# Designing a minibinder against a bacterial ferredoxin

A surface made mostly of loops poses a mixed chemical problem. At this site on a bacterial ferredoxin, hydrophobic side chains lie among acidic groups and exposed backbone, so a binder must cover the greasy parts without stranding polar atoms. All structures and binding effects described here are computational estimates that only experiments could confirm.

Target sequence: MAYIITRLCIDCVDTACVSVCPVDCIYEYVGSNREHFPNQLYIHPDECIDCGACEPECPWQAIFEESAVPEIFKSDIALNYEIREHSGEFQVKKHEQKPKPTPEQVEANKRKWGYTG

Starting 68-residue binder: SSKMKAIVKLTKELAKYFSRKDLKKFVKFLKELDPEDIEEVKELFKKYRPDPETLQEIIKEFVERSRS

The two are predicted to dock like this:
Amino acid sequence: MAYIITRLCIDCVDTACVSVCPVDCIYEYVGSNREHFPNQLYIHPDECIDCGACEPECPWQAIFEESAVPEIFKSDIALNYEIREHSGEFQVKKHEQKPKPTPEQVEANKRKWGYTG
Amino acid sequence: SSKMKAIVKLTKELAKYFSRKDLKKFVKFLKELDPEDIEEVKELFKKYRPDPETLQEIIKEFVERSRS
């Protein structure tokens, strides 16, 4: 089991999760297939130690324990697992301090993806 | 949370010495401890530098203590 970054992160990359990951297993995609690997972060499932520290740090609430991933986002589990087959196209993400979203921006992002949670 | 901060601090230190496989086993039980016990585990590690099996038993003893 691992933690999963869902599509709620797409174009909302904050990187607070990176700052708390004790094993640096949170990656960005740097390859050419950007239609398949959108602009979000990815947790390497074999490197994740299931500590859970990243989940509460995401201001976009985009991170879930694998078994808690909302049904509408279930395909994001497989997408995060694909990093194992594409390791040369990903690199460990560096933390970048960013302004935090407002609650209204977070809710609007959830509505964009049809998520009510 | 103060628990998660304590786990992250301890795990970053342990990552210098232990495999991810061992770290995953430790974290499973560290999540059951309060921050004060996690700090005590950290001090015991610094003092005794136990191997993975011994450290795991130490952490389990703290879990058993917290349940009683």

The binder presented two helices. On the first, Met4 lay against target Cys51, Gly52 and Ala53, while Thr11 and Lys12 met target Pro22. On the second, Arg20, Leu23, Lys24, Val27 and Lys31 faced the target mainly between Glu47 and Cys51. Each design was made from, and compared with, the best so far, called the baseline.

1. L23V+V27L ranked far worse than the starting baseline. Binder Leu23 had rested on target Ile49, and binder Val27 on target Cys51, but the mutant could not be placed reliably. Both replacements were hydrophobic, which suggests that size and shape mattered, although the two effects could not be separated.

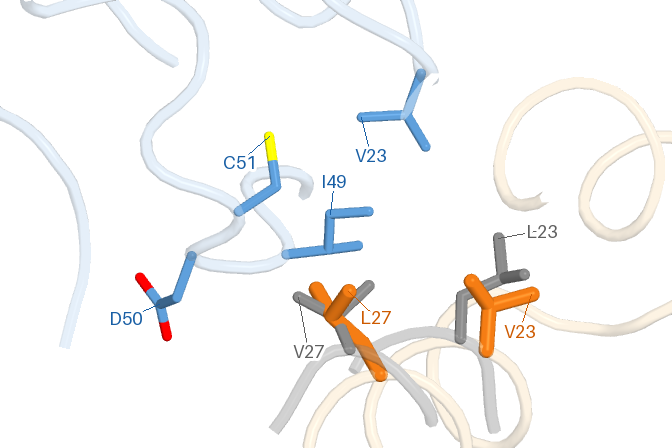
L23V+V27L near target Val23, Ile49, Asp50 and Cys51, with old side chains in gray, new ones in orange and target residues in blue. Only one of the repeated predictions is pictured each time, with dashes for its possible hydrogen bonds; the text goes by what most predictions agree on, which may be fewer bonds.

2. With K12E+L23F, the modelled interaction became much weaker. Binder Lys12 had leaned on target Pro22 and binder Leu23 on target Ile49; afterward no dependable binding mode emerged. Either a negative charge near an acidic surface or a rigid ring in place of leucine could have been responsible.

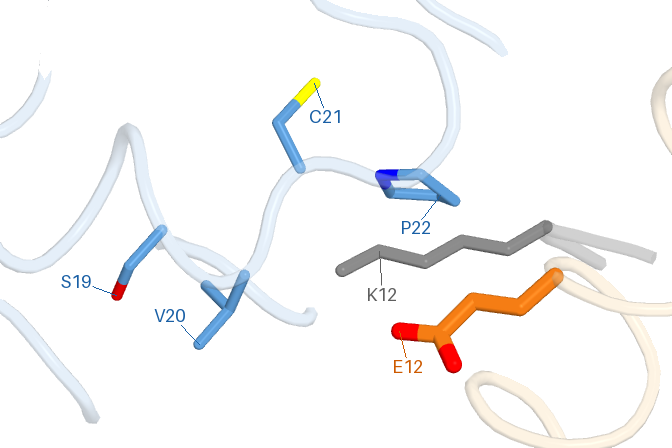
K12E beside target Ser19, Val20, Cys21 and Pro22.

3. R20Q+L23D underperformed badly in silico. Binder Arg20 had hydrogen-bonded to the backbone of target Val23 and Glu47 and lain against Glu47. The mutant's position was uncertain. Glutamine is shorter and uncharged, while aspartate at binder position 23 would bring a charge against hydrophobic target Ile49, a plausible penalty.

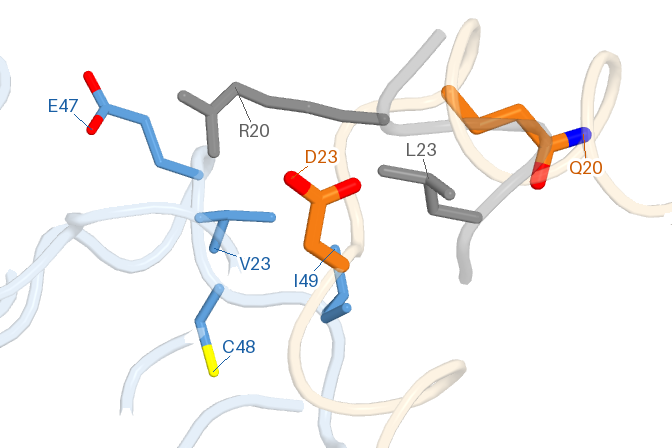
R20Q+L23D, overlaid on the earlier design's pose, with target Val23, Glu47, Cys48 and Ile49.

4. R20F+K31Y was expected to hurt binding. Binder Phe20 gave up arginine's hydrogen bonds and packed against target Val23, Glu47 and Ile49. Binder Tyr31 kept lysine's contact with target Cys51 but lost its hydrogen bond to the Asp50 backbone. Binder Val27 also reached target Ile49. The added packing apparently did not repay the polar losses, but this design alone could not assign the cost to either mutation.

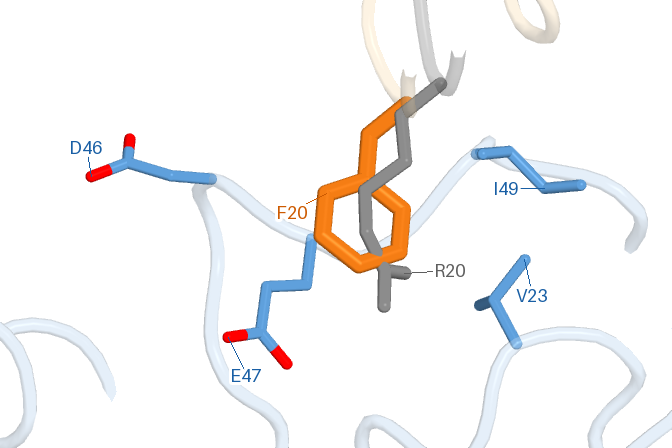
R20F among target Val23, Asp46, Glu47 and Ile49.

5. M4R+L23F fell far below the baseline in the ranking. Binder Met4 had covered target Cys51, Gly52 and Ala53, and the mutant yielded no trustworthy complex. A charged arginine may suit that patch poorly, but the accompanying phenylalanine, replacing the leucine that met target Ile49, prevented a separate verdict.

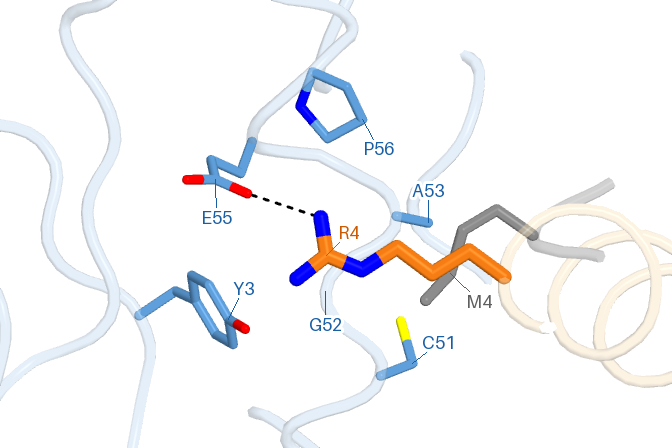
M4R near target Tyr3, Cys51, Gly52, Ala53, Glu55 and Pro56.

6. For A15L+L23Y, the computed interaction weakened sharply. Binder Ala15 had only grazed target Pro22, while binder Leu23 had sat on target Ile49. Both side chains grew, and the model no longer settled on a convincing arrangement. Crowding was possible, particularly as every design that altered Leu23 had so far fared badly.

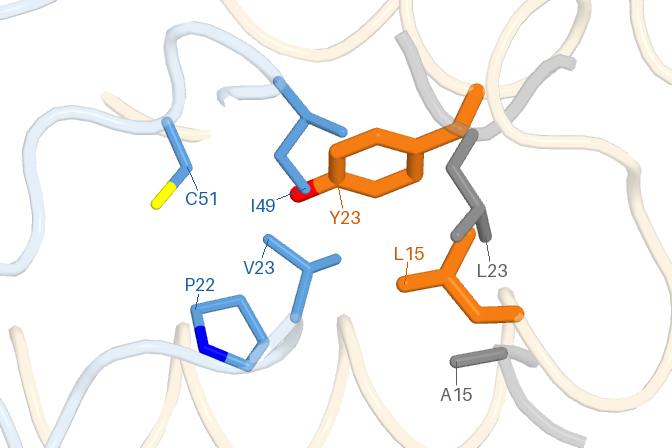
A15L+L23Y with target Pro22, Val23, Ile49 and Cys51.

7. R20K+V27W ranked much worse. The earlier contacts, from binder Arg20 to target Val23 and Glu47 and from binder Val27 to target Cys51, could not be followed in the poorly defined complex. Lysine keeps arginine's charge but not its hydrogen-bonding geometry, and tryptophan demands far more room than valine. Either difference might have mattered.

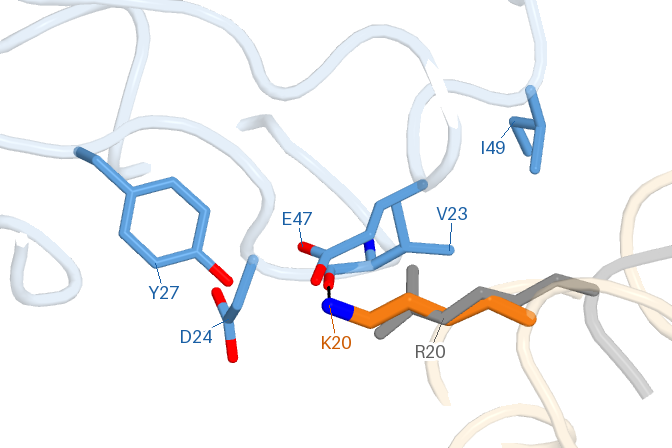
R20K near target Val23, Asp24, Tyr27, Glu47 and Ile49.

8. R20H+K24V was expected to hurt binding severely. Besides replacing binder Arg20, it removed binder Lys24, which had packed against target Ile49 and Asp50 and formed a salt bridge with the latter. No credible placement was found. Valine has neither lysine's reach nor its charge, a possible cause that could not be disentangled from the histidine.

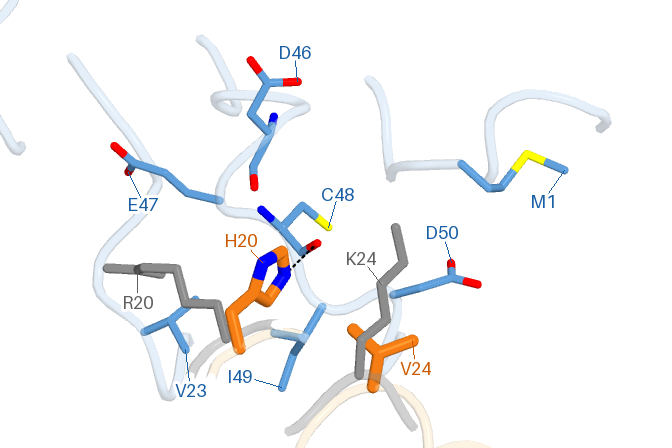
R20H+K24V with target Met1, Val23, Asp46, Glu47, Cys48, Ile49 and Asp50.

9. K31Y alone underperformed in silico. Binder Tyr31 touched target Cys51 and Ala53, but the hydrogen bond to the Asp50 backbone disappeared. Elsewhere, binder Val8 gained contact with target Val20, and binder Arg20 lost its bond to the target Val23 backbone. Lysine's polar contact therefore seemed worth more than the ring's packing, and this mutation could have accounted for the decline in design 4.

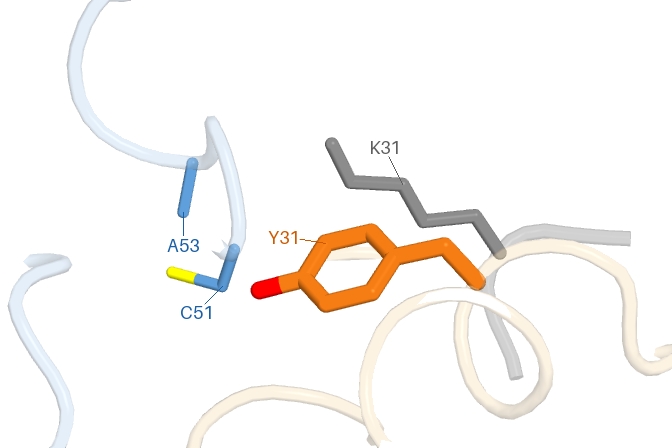
K31Y beside target Cys51 and Ala53, with the old binder overlaid on the new pose.

10. K12R+A15R made the modelled interaction stronger and became the baseline. Binder Arg12 kept the contact with target Pro22 and added a hydrogen bond to the Ser19 backbone. Where alanine had hardly reached the target, binder Arg15 hydrogen-bonded to the Pro22 backbone, lay against Val23 and formed a salt bridge with Asp24. Binder Val8 and Val27 also gained packing on target Pro22 and Ile49, respectively. Arginine's long, positively charged side chain plausibly suited this loop of carbonyls and carboxylate, though the credit belonged to the pair.

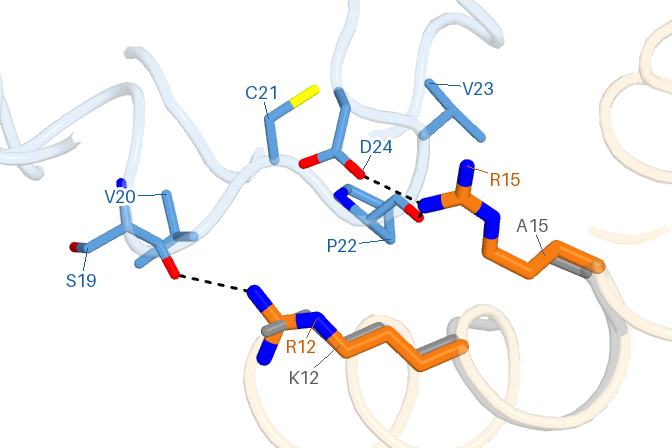
K12R+A15R along the target loop from Ser19 to Asp24.

11. M4H outperformed the new baseline in silico and was carried forward. In that baseline, binder Met4 had packed only against target Ala53; His4 met Gly52, Ala53 and Pro56. A flat ring may fit this patch better than a flexible chain. The design improved even though binder Lys24 lost its packing against target Asp50.

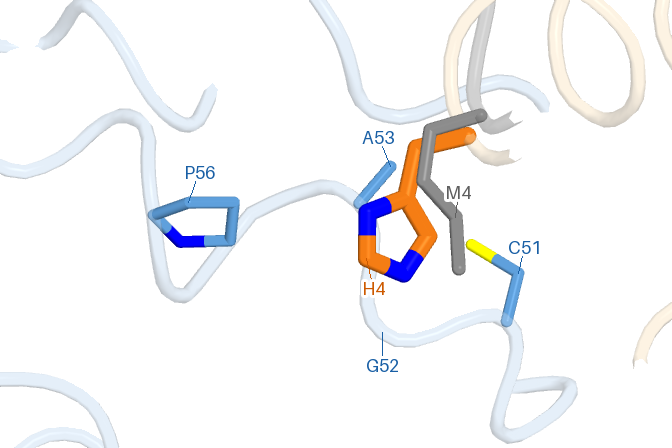
M4H against target Cys51, Gly52, Ala53 and Pro56.

12. R20F+D22E ranked better, and both mutations joined the baseline. Binder Phe20 exchanged arginine's backbone hydrogen bonds for packing on target Val23 and Glu47, and binder Lys24 regained its packing on target Asp50. Neither aspartate nor glutamate at binder position 22 touched the target consistently, so the contacts left any role for D22E unexplained. Arg20 was evidently dispensable here. Unlike design 4, this design retained binder Lys31 and also carried the new residues in the first helix.

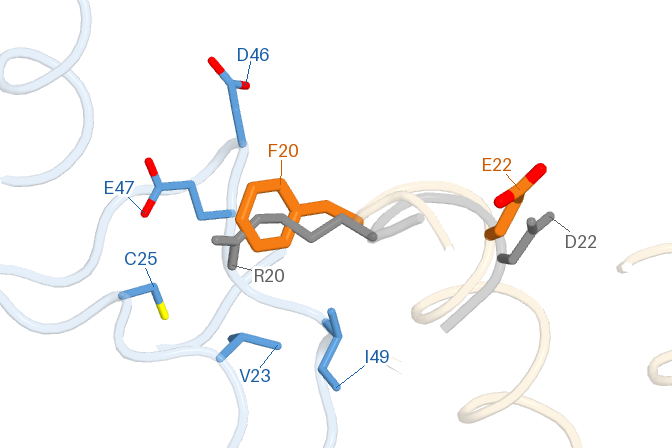
R20F+D22E with target Val23, Cys25, Asp46, Glu47 and Ile49.

13. Under R12H+L23F, the modelled interaction grew far weaker. Binder Arg12 had engaged target Ser19 and Pro22, and binder Leu23 target Ile49, but the mutant's orientation was unresolved. Histidine may have been too short to reach the Ser19 backbone, although L23F again confounded the comparison.

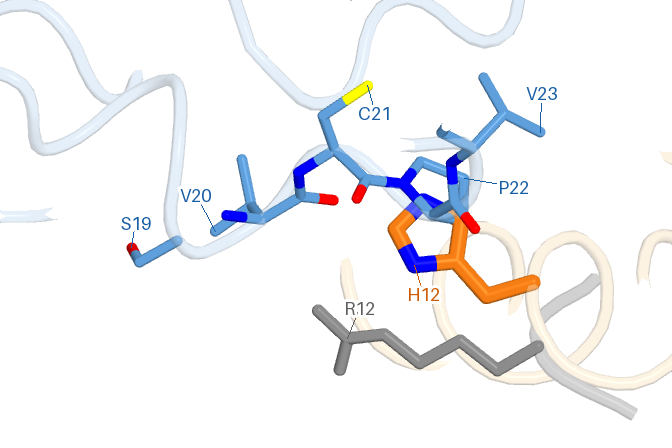
R12H, superimposed on the earlier design's pose, beside target Ser19, Val20, Cys21, Pro22 and Val23.

14. L23F by itself ranked far worse. Binder Phe23 still touched target Ile49, as leucine had, so the contacts did not explain the drop. A tight shape requirement was a reasonable inference, consistent with the poor designs carrying valine, aspartate or tyrosine there. It also meant that the mutations paired with L23F in designs 2, 5 and 13 were not necessarily harmful themselves.

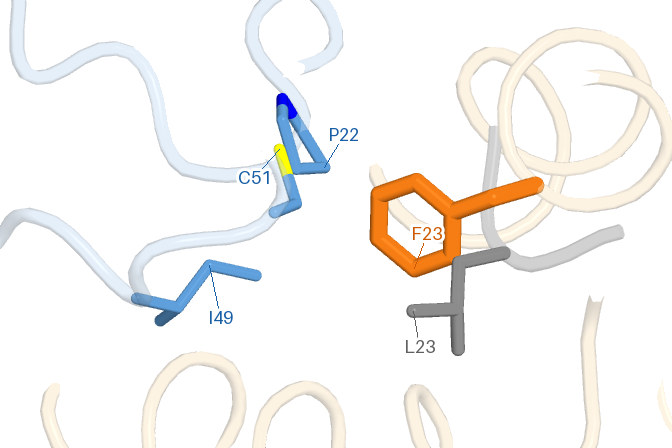
L23F near target Pro22, Ile49 and Cys51, with the old binder superimposed on the new pose.

15. K24I underperformed by a wide margin in silico. In the baseline, binder Lys24 hydrogen-bonded to the backbone of target Met1 and packed along Ile49 and Asp50. With isoleucine, the complex could not be modelled with confidence. Like the valine of design 8, it lacks a charged tip, suggesting that this position needed both reach and polarity.

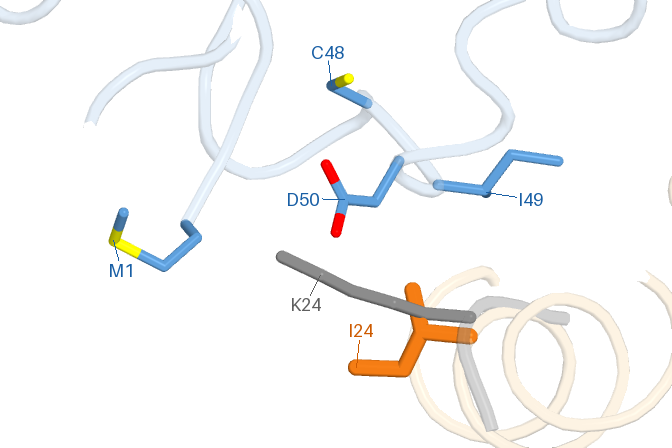
K24I, placed on the earlier design's pose, with target Met1, Cys48, Ile49 and Asp50.

16. I7L+R12F was expected to hurt binding greatly. Binder Leu7 packed against target Cys51, which isoleucine had only brushed. Binder Phe12 stayed on target Pro22 but lost the hydrogen bond to the Ser19 backbone, and binder Arg15 lost its packing on target Val23. Disruption around this loop probably outweighed the new contact, though neither mutation was tested alone.

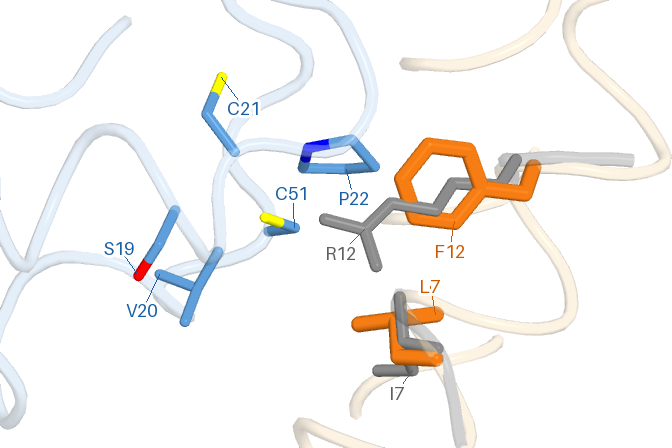
I7L+R12F with target Ser19, Val20, Cys21, Pro22 and Cys51.

The best overall was design 12, carrying M4H+K12R+A15R+R20F+D22E. It ranked far better than the starting binder, and its interface was predicted with confidence.

Final binder sequence: SSKHKAIVKLTRELRKYFSFKELKKFVKFLKELDPEDIEEVKELFKKYRPDPETLQEIIKEFVERSRS

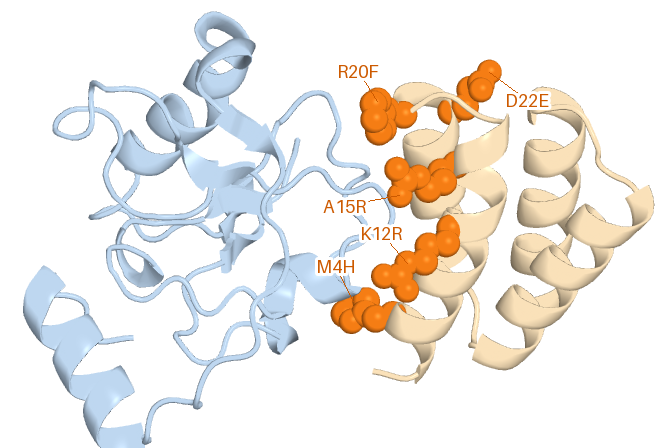
The final complex, with the target in pale blue, the binder in pale orange and the side chains that differ from the start as orange spheres.

The predictions favored closely fitted hydrophobic packing surrounded by long, positively charged side chains. In the center, binder Val8, Thr11, Leu23 and Val27 covered target Pro22, Ile49 and Cys51, with leucine the preferred residue at position 23. Around them, binder Arg12 and Arg15 engaged the target loop from Ser19 to Asp24, while binder Lys24 and Lys31 bonded to the backbone of target Met1 and Asp50, respectively. Rings were accommodated at binder His4, over target Gly52, Ala53 and Pro56, and at binder Phe20, over target Val23 and Glu47.

The clearest changes to avoid, according to the predictions, were phenylalanine at binder position 23, isoleucine at 24 and tyrosine at 31. Other replacements of Leu23, larger residues at 27, and glutamate or aromatic residues at 12 also appeared only in poor designs, but always alongside another mutation.